Target, a uracil-DNA glycosylase-like domain-containing protein from Pyramimonas orientalis virus: MKFIERLSWIELFSSLESDINTTIDKVKNENICPELNNVFKCFEFFDVIDTKVVVIGQDPYHTPNTATGLAFQTKNVNKPPPSLHNIYKAVKNTYPNSACDISSWVNQGVLMINRSFTVELNKPNSHYKMWKSITNSMINLLSKHMKAQERKMVFMLWGNNAKELIPFIDKDFHIVLTHTHPSPLSRKSFSNCNHFQECNKTHHIIW

Starting design, a 78-residue minibinder: SSSSGGTLSPAAKEQLRREAEAIREAELAQYLAAFAASSGGLSEEDRERERREIKERFPAALEQYYRDMLPMFEARLQ

The predicted pose of the binder on its target:
Amino acid sequence: MKFIERLSWIELFSSLESDINTTIDKVKNENICPELNNVFKCFEFFDVIDTKVVVIGQDPYHTPNTATGLAFQTKNVNKPPPSLHNIYKAVKNTYPNSACDISSWVNQGVLMINRSFTVELNKPNSHYKMWKSITNSMINLLSKHMKAQERKMVFMLWGNNAKELIPFIDKDFHIVLTHTHPSPLSRKSFSNCNHFQECNKTHHIIW
Amino acid sequence: SSSSGGTLSPAAKEQLRREAEAIREAELAQYLAAFAASSGGLSEEDRERERREIKERFPAALEQYYRDMLPMFEARLQ
Repeated sequence: MKFIERLSWIELFSSLESDINTTIDKVKNENICPELNNVFKCFEFFDVIDTKVVVIGQDPYHTPNTATGLAFQTKNVNKPPPSLHNIYKAVKNTYPNSACDISSWVNQGVLMINRSFTVELNKPNSHYKMWKSITNSMINLLSKHMKAQERKMVFMLWGNNAKELIPFIDKDFHIVLTHTHPSPLSRKSFSNCNHFQECNKTHHIIW
Repeated sequence: SSSSGGTLSPAAKEQLRREAEAIREAELAQYLAAFAASSGGLSEEDRERERREIKERFPAALEQYYRDMLPMFEARLQ
């Protein structure tokens, strides 16, 4: 399975191998964000069983040298895009001493996963249709596996595209938190989002 | 020490504003594309209305982003 290297994730997604490899073959010759070896970076930091929180992004940042392979994370750490800026503000409203560091979150079992793993340079949402059914299936496989292991996860679903995942989650077992998107273009401010405090009733994440 | 709190020159403020505008335009483009992908259940009238309202919110929403970022850039550059 191309560019997924941790065995537990390879095994979880084994039924998707053909679809994943076909999709990678379609996009590998385009100017894509992030670069090819970082497309599945969100699966590099912990094994499936250690997943505590799932945060859903839409697609990678489409501007040059910005996307890292982790949802919302930017290579330009001193210039957070507006949605990430608002996520960090909401975190600091609950946890004023937060380092505001997505790398710290992923090292604690927070899966920062986009609905689309790639995007064509400067063409936002250009690969969403290619990845949509794959990420639906990935979330469903993860949800079912972790339920079978009796390990409850917290899903943070921000905006309508993320909320489309609800039918794929075992919500009778896992905790599903919904909010409007953190973009300042959303009708409702993200600054009052309580998801980080609510998550910590179940999993002790240092945000 | 105390030197981190200076102010930007007019030229540096203009460059920061241009960079912030490019970042804001990328956010708008991404938001509109995501809306188009998730709005198939809306009538064409409702989709057009929402797109217009998103664009109408854009200047104020992104001026606030610039105002949040300007002090951070001034502190960092001095």

The binder meets the target with two helices. Helix 1 runs from the target's Lys79 and Pro82 past Asp59 to Pro124 and Tyr128. Helix 2 faces the target's stretch from Asn78 to Lys89, and both helices touch the target loop containing Leu185 and Arg187.

All structures and binding outcomes here are predictions from computer models, not measurements. Each mutant carries one substitution and is compared with the template, the best design up to that point.

## Mutant 1: F73Q

Q: The binder's Phe73, on helix 2, packs against the target's Lys79. What happens with F73Q?

A: Predicted binding is improved, and this mutant becomes the template. Gln73 still rests on Lys79 and adds a hydrogen bond to the backbone of the target's Asn78. The binder's Arg76 also gains a hydrogen bond to Asn78, amid other small shifts in packing. An amide probably suits this polar spot because it offers hydrogen bonding that a phenyl ring cannot.

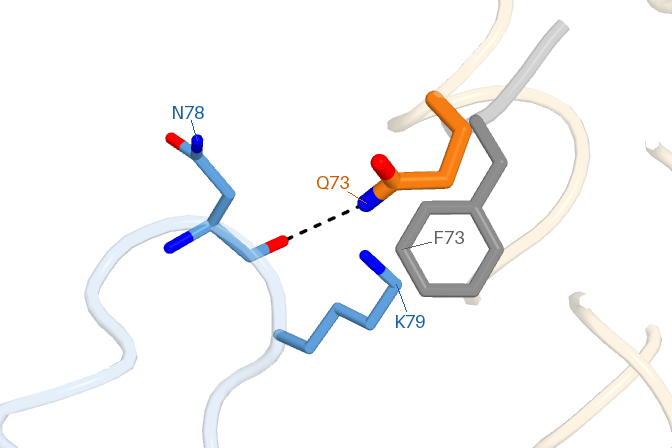
F73Q beside the target's Asn78 and Lys79, with the old side chain in gray, the new one in orange and target residues in blue. In every panel, a dashed line is a polar contact in that particular model; the text goes by what most predictions agree on, which may be fewer bonds.

## Mutant 2: Q30H

Q: On helix 1, the binder's Gln30 hydrogen-bonds to both the side chain and backbone of the target's Asp59, and packs on Pro124. How does Q30H fare?

A: It ranks worse. His30 keeps the side-chain bond and the Pro124 contact but loses the backbone bond. That loss may contribute, though the contacts alone do not establish the cause.

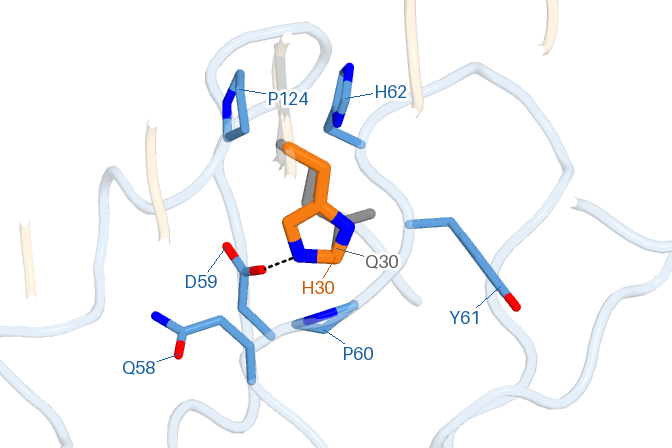
Q30H with the target's Asp59, Pro124 and nearby residues.

## Mutant 3: I23W

Q: The binder's Ile23, on helix 1, lies against the target's Pro81 and Pro82. What does I23W do?

A: The modelled interaction gets weaker. Trp23 touches the same prolines, and the binder's Tyr65 picks up Pro81. However, the binder's Arg24, Tyr31 and Met72 lose their contacts with the target's Pro82, His181 and Pro80, respectively. The bulky ring probably disturbs how the surrounding side chains settle.

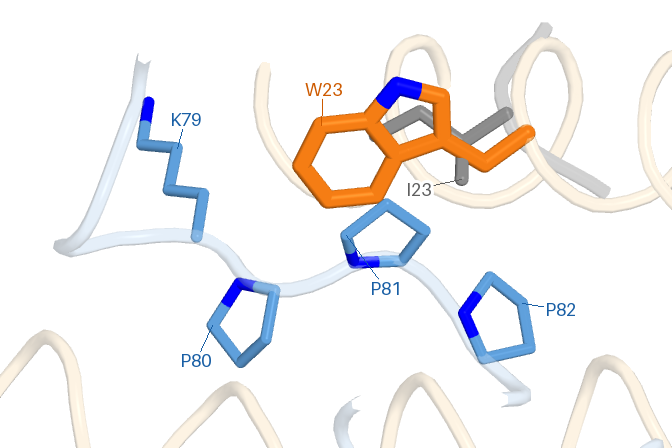
I23W against the target's Lys79, Pro80, Pro81 and Pro82.

## Mutant 4: R57E

Q: Arg57, on the binder's helix 2, hydrogen-bonds to the backbone of the target's Leu185 and sits near the like-charged Arg187. What follows from reversing its charge with R57E?

A: The predicted effect is strongly negative. Glu57 forms no salt bridge with Arg187, nor any lasting contact with the target, and the binder's Ala61 comes away from the target's Pro184. A shorter, acidic side chain seems unable to stay engaged with this loop, however attractive the charge pairing looks.

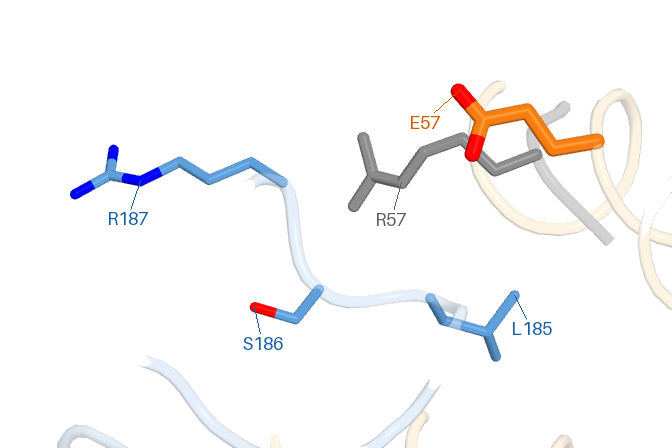
R57E near the target's Leu185, Ser186 and Arg187.

## Mutant 5: R24M

Q: The binder's Arg24, on helix 1, touches the target's Pro82. How does R24M compare?

A: Predicted binding is greatly improved, so R24M joins F73Q in the template. Met24 keeps Pro82 and also reaches the target's Pro184 and Leu185. Elsewhere, the binder's Ser38 now meets the target's Asn161, and its Arg57 packs on Leu185. The likely reason is that prolines and leucine form a greasy patch, which a flexible, nonpolar methionine can fill without burying a charge.

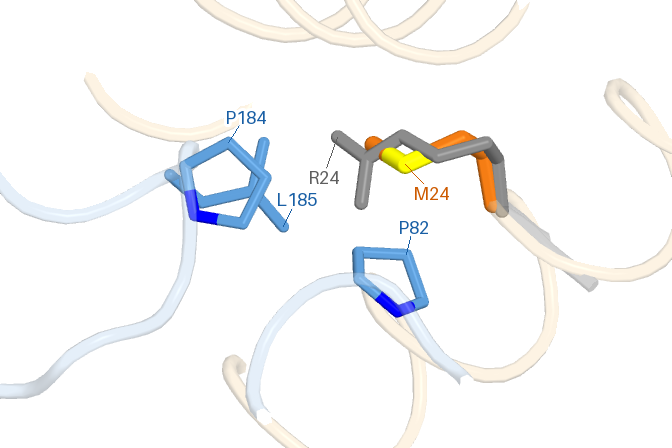
R24M among the target's Pro82, Pro184 and Leu185.

## Mutant 6: Q30W

Q: In the new template, the binder's Gln30 still bonds to the target's Asp59 and touches Pro124. What is the effect of Q30W?

A: Predicted binding is essentially unchanged, and the template stays. Trp30 bonds to the Asp59 side chain and spreads over the target's Gln58, Pro124 and His181. The bond to the Asp59 backbone disappears, and the binder's Met24, Glu27 and Tyr31 each give up a contact. Gains and losses may simply cancel.

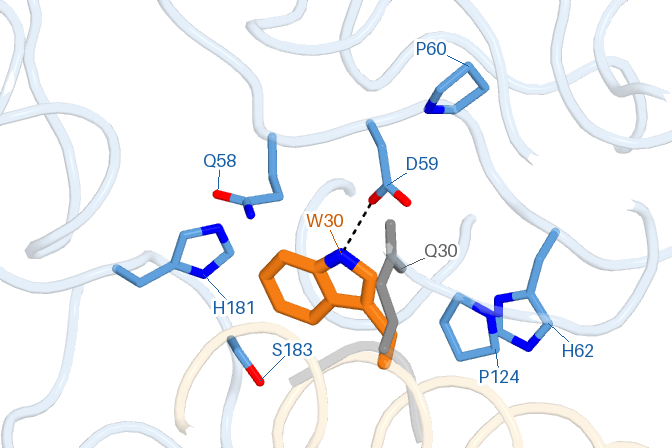
Q30W with target residues including Gln58, Asp59, Pro124 and His181.

## Mutant 7: M69Y

Q: Met69, on the binder's helix 2, leans on the target's His85. Where does M69Y rank?

A: About level with the template, which is kept. Tyr69 packs on the target's Lys79 instead, while the binder's Leu16 and Ile23 lose touch with that lysine. The ring appears to redistribute contacts without adding much.

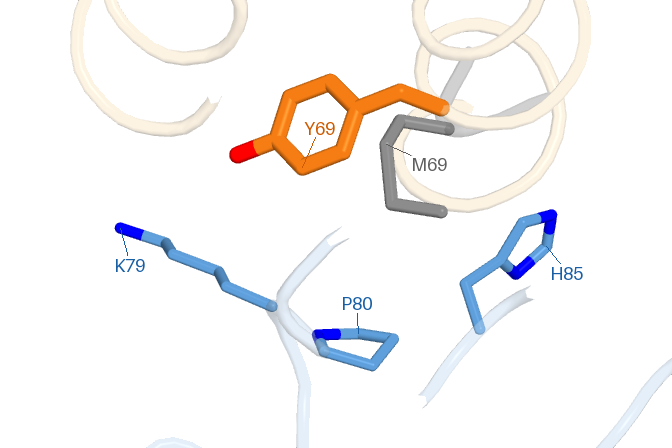
M69Y near the target's Lys79, Pro80 and His85.

## Mutant 8: A29L

Q: The binder's Ala29, on helix 1, only grazes the target's His62 and Pro124. Does A29L change anything?

A: The predicted effect is neutral, so alanine stays. Leu29 makes the same glancing contact. This position probably lies too far toward the rim for extra hydrophobic bulk to be buried.

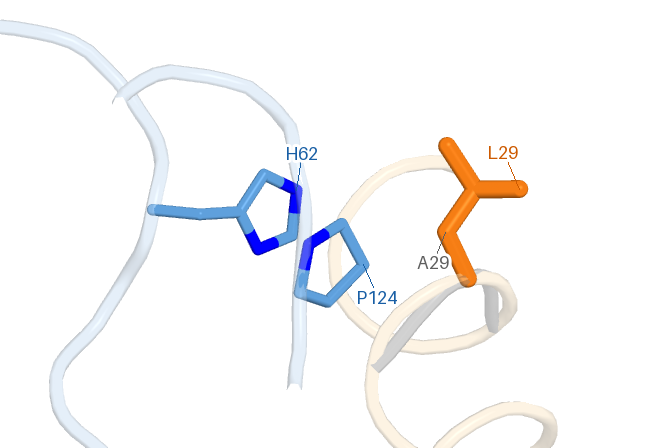
A29L beside the target's His62 and Pro124.

## Mutant 9: A34T

Q: Further along helix 1, the binder's Ala34 sits against the target's Gln58. What comes of A34T?

A: The modelled interaction holds steady, and the substitution is not kept. Thr34 retains Gln58 and extends to the target's Asn161. There seems to be room for a small branched side chain, but light packing on polar residues may be worth little.

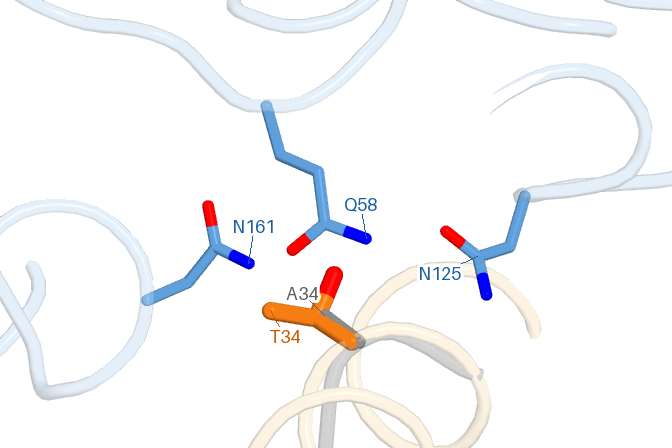
A34T with the target's Gln58, Asn125 and Asn161.

## Mutant 10: Y31V

Q: The binder's Tyr31, on helix 1, covers the target's His181, Ser183, Leu185 and Ser186. How does the smaller side chain of Y31V do?

A: It ranks about the same, leaving the template in place. Val31 touches only Leu185. The binder's Glu27 also loses its bond to the backbone of the target's Ser83, and Ser38 leaves the target's Asn161. The contacts do not explain why this costs so little, unless packing on Leu185 is the part that counts.

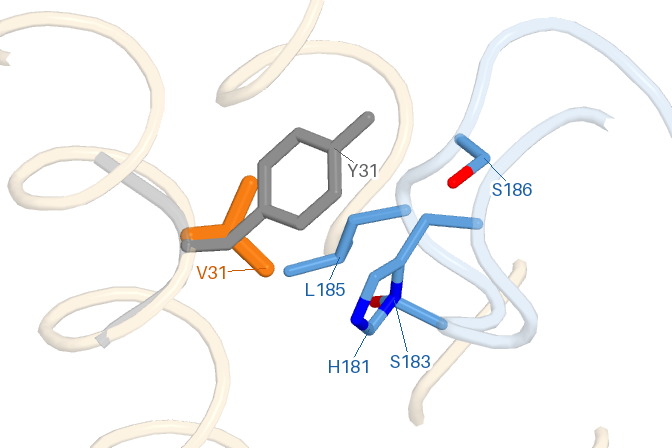
Y31V against the target's His181, Ser183, Leu185 and Ser186.

## Mutant 11: A34S

Q: What if the binder's Ala34, packed on the target's Gln58, gains a hydroxyl through A34S?

A: Predicted binding barely moves, and alanine remains. Ser34 hydrogen-bonds to Gln58, while the binder's Gln30 slips off the target's Pro124. A new hydrogen bond may gain little if it only replaces bonds to water.

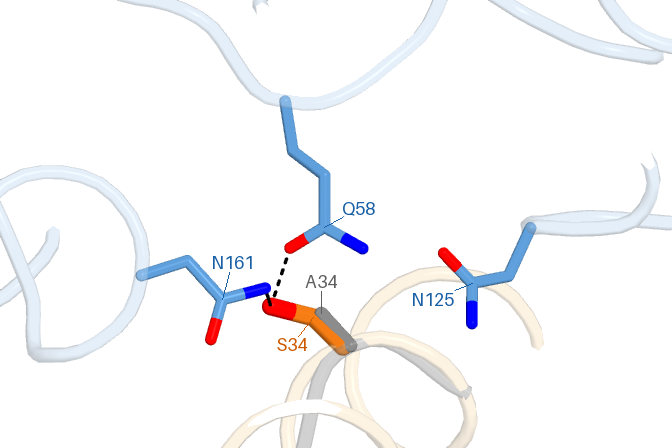
A34S with the target's Gln58, Asn125 and Asn161.

## Mutant 12: M69I

Q: The binder's Met69 rests on the target's His85. What does the branched side chain of M69I bring?

A: No appreciable change in predicted binding, so the template stands. Ile69 has no persistent contact with the target. Together with M69Y, this suggests that the methionine's touch on His85 is dispensable.

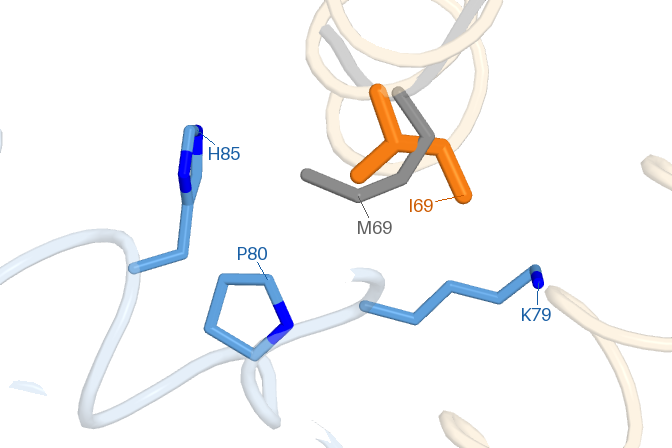
M69I near the target's Lys79, Pro80 and His85.

## Mutant 13: R76A

Q: Near the end of helix 2, the binder's Arg76 packs on the target's Asn78 and hydrogen-bonds to it. What happens with R76A?

A: The mutant ranks alongside the template and is not carried forward. Ala76 no longer reaches the target. The arginine's bond probably adds little at this edge of the site, where the binder's Gln73 already holds the Asn78 backbone.

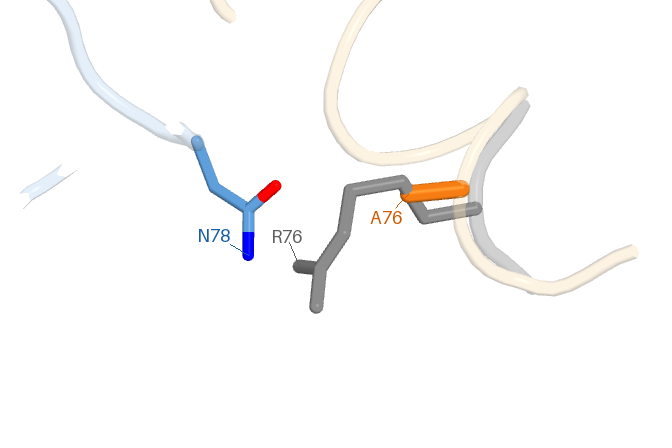
R76A beside the target's Asn78.

## Mutant 14: R57Y

Q: The binder's Arg57 now lies along the target's Leu185, Ser186 and Arg187, bonding to the Leu185 backbone. How does R57Y perform?

A: The modelled interaction is about as strong as before, and arginine is retained. Tyr57 packs on Arg187 without the backbone bond. The binder's Ile54 moves onto Leu185 as Met24 and Phe58 leave it, and Ile23 gains the target's Pro81. So the hydrogen bond does not appear essential. Tyrosine stays in touch with the loop, which may be what separates it from glutamate, although the two were tried on different templates.

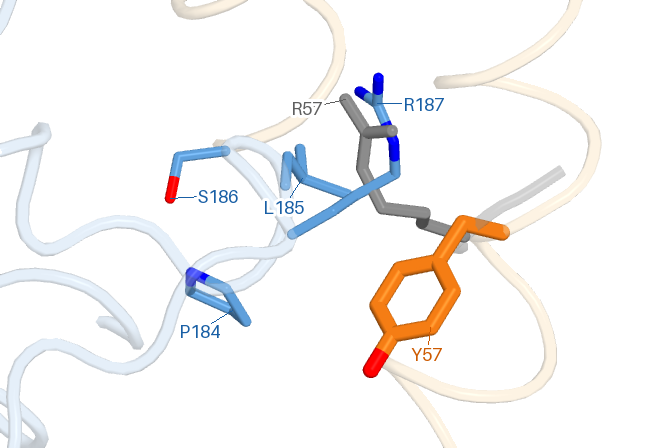
R57Y along the target's Pro184, Leu185, Ser186 and Arg187.

## Mutant 15: Q30H

Q: The binder's Gln30 bonds to the target's Asp59 and packs on Pro124. What does Q30H do now that the template includes Met24?

A: This time predicted binding is roughly unchanged, and glutamine stays. His30 again loses the bond to the Asp59 backbone. The binder's Met24 also lets go of the target's Leu185, and Glu27 of the Ser83 backbone. Nothing in these contacts explains the milder outcome, but a substitution's effect can depend on the rest of the design.

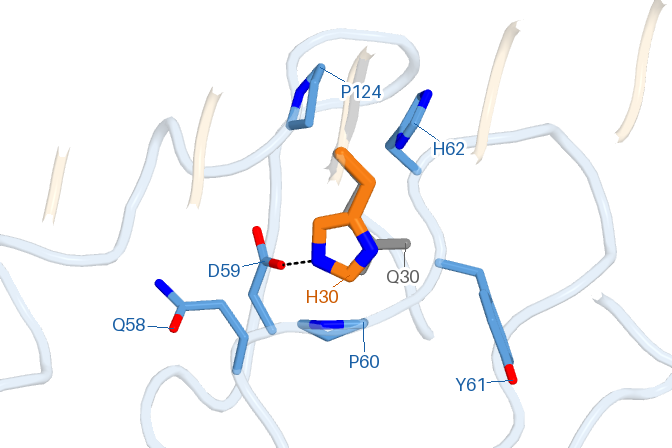
Q30H on the Met24 template, with the target's Asp59, Pro124 and nearby residues.

## Mutant 16: Y65D

Q: Tyr65, on the binder's helix 2, hydrogen-bonds to the backbone of the target's Pro80 and packs on Pro82. What is the result of Y65D?

A: The substitution is predicted to diminish binding. Asp65 still touches Pro82, but the bond to Pro80 is gone. The binder's Leu16 and Met69 also lose the target's Lys79 and His85, respectively. Aspartate normally cannot donate a hydrogen bond to a backbone carbonyl, and its charge probably sits poorly against prolines.

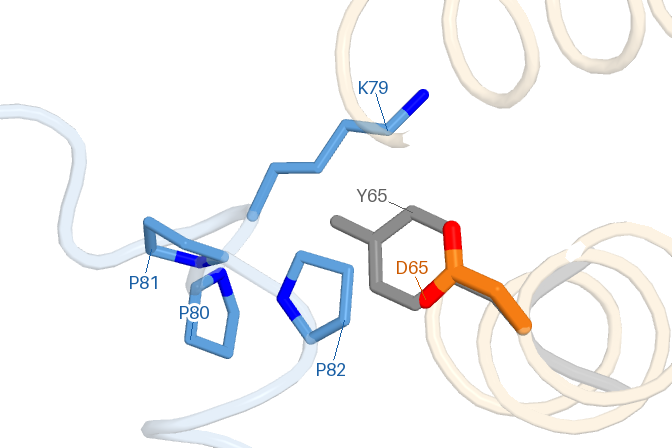
Y65D against the target's Lys79, Pro80, Pro81 and Pro82.

## Mutant 17: D68E

Q: The binder's Asp68, on helix 2, packs on and hydrogen-bonds to the target's His85, and forms a salt bridge with Lys89. Does lengthening it with D68E matter?

A: The predicted effect is negligible, and aspartate is kept. Glu68 preserves these interactions and adds packing on Lys89, while the binder's Ile23 loses the target's Lys79. Either acid seems able to reach the same partners.

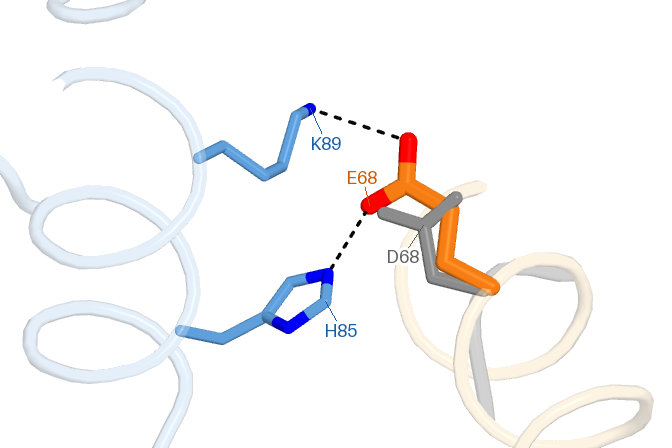
D68E with the target's His85 and Lys89.

## The final design

The best design overall is mutant 5, which carries F73Q and R24M. It ranks far better than the start, and its interface is predicted with confidence.

Final sequence: SSSSGGTLSPAAKEQLRREAEAIMEAELAQYLAAFAASSGGLSEEDRERERREIKERFPAALEQYYRDMLPMQEARLQ

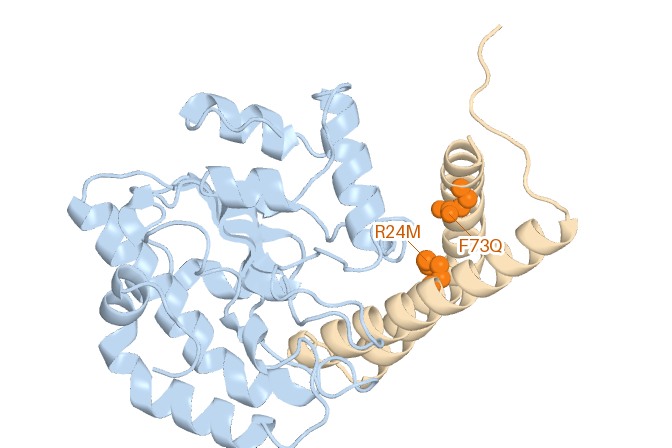
The whole final complex, with the target in pale blue, the binder in pale orange and the side chains that differ from the start as orange spheres.

## What this target wants

The predictions favor nonpolar cover for the target's Pro82, Pro184 and Leu185. Methionine at binder position 24 spans this patch and gives the largest predicted gain, with Ile23, Leu28, Phe58 and Ala61 packing around it.

Along the target's stretch from Asn78 to Pro80, they favor side chains that can hydrogen-bond to the backbone: glutamine at binder position 73 and tyrosine at 65. Position 57 appears to need a large residue that stays against the loop around the target's Arg187, such as arginine or tyrosine. Glutamine is a sound choice at 30, though histidine and tryptophan match it once Met24 is present, and either acid serves at 68. The binder's Glu19 pairs with the target's Lys79, and its Glu27 bonds to Ser83 and Ser183, but neither was varied.

Binder positions 29, 31, 34, 69 and 76 tolerate the substitutions tried without benefiting from them. The predictions argue against tryptophan at 23, aspartate at 65 and, most strongly, glutamate at 57.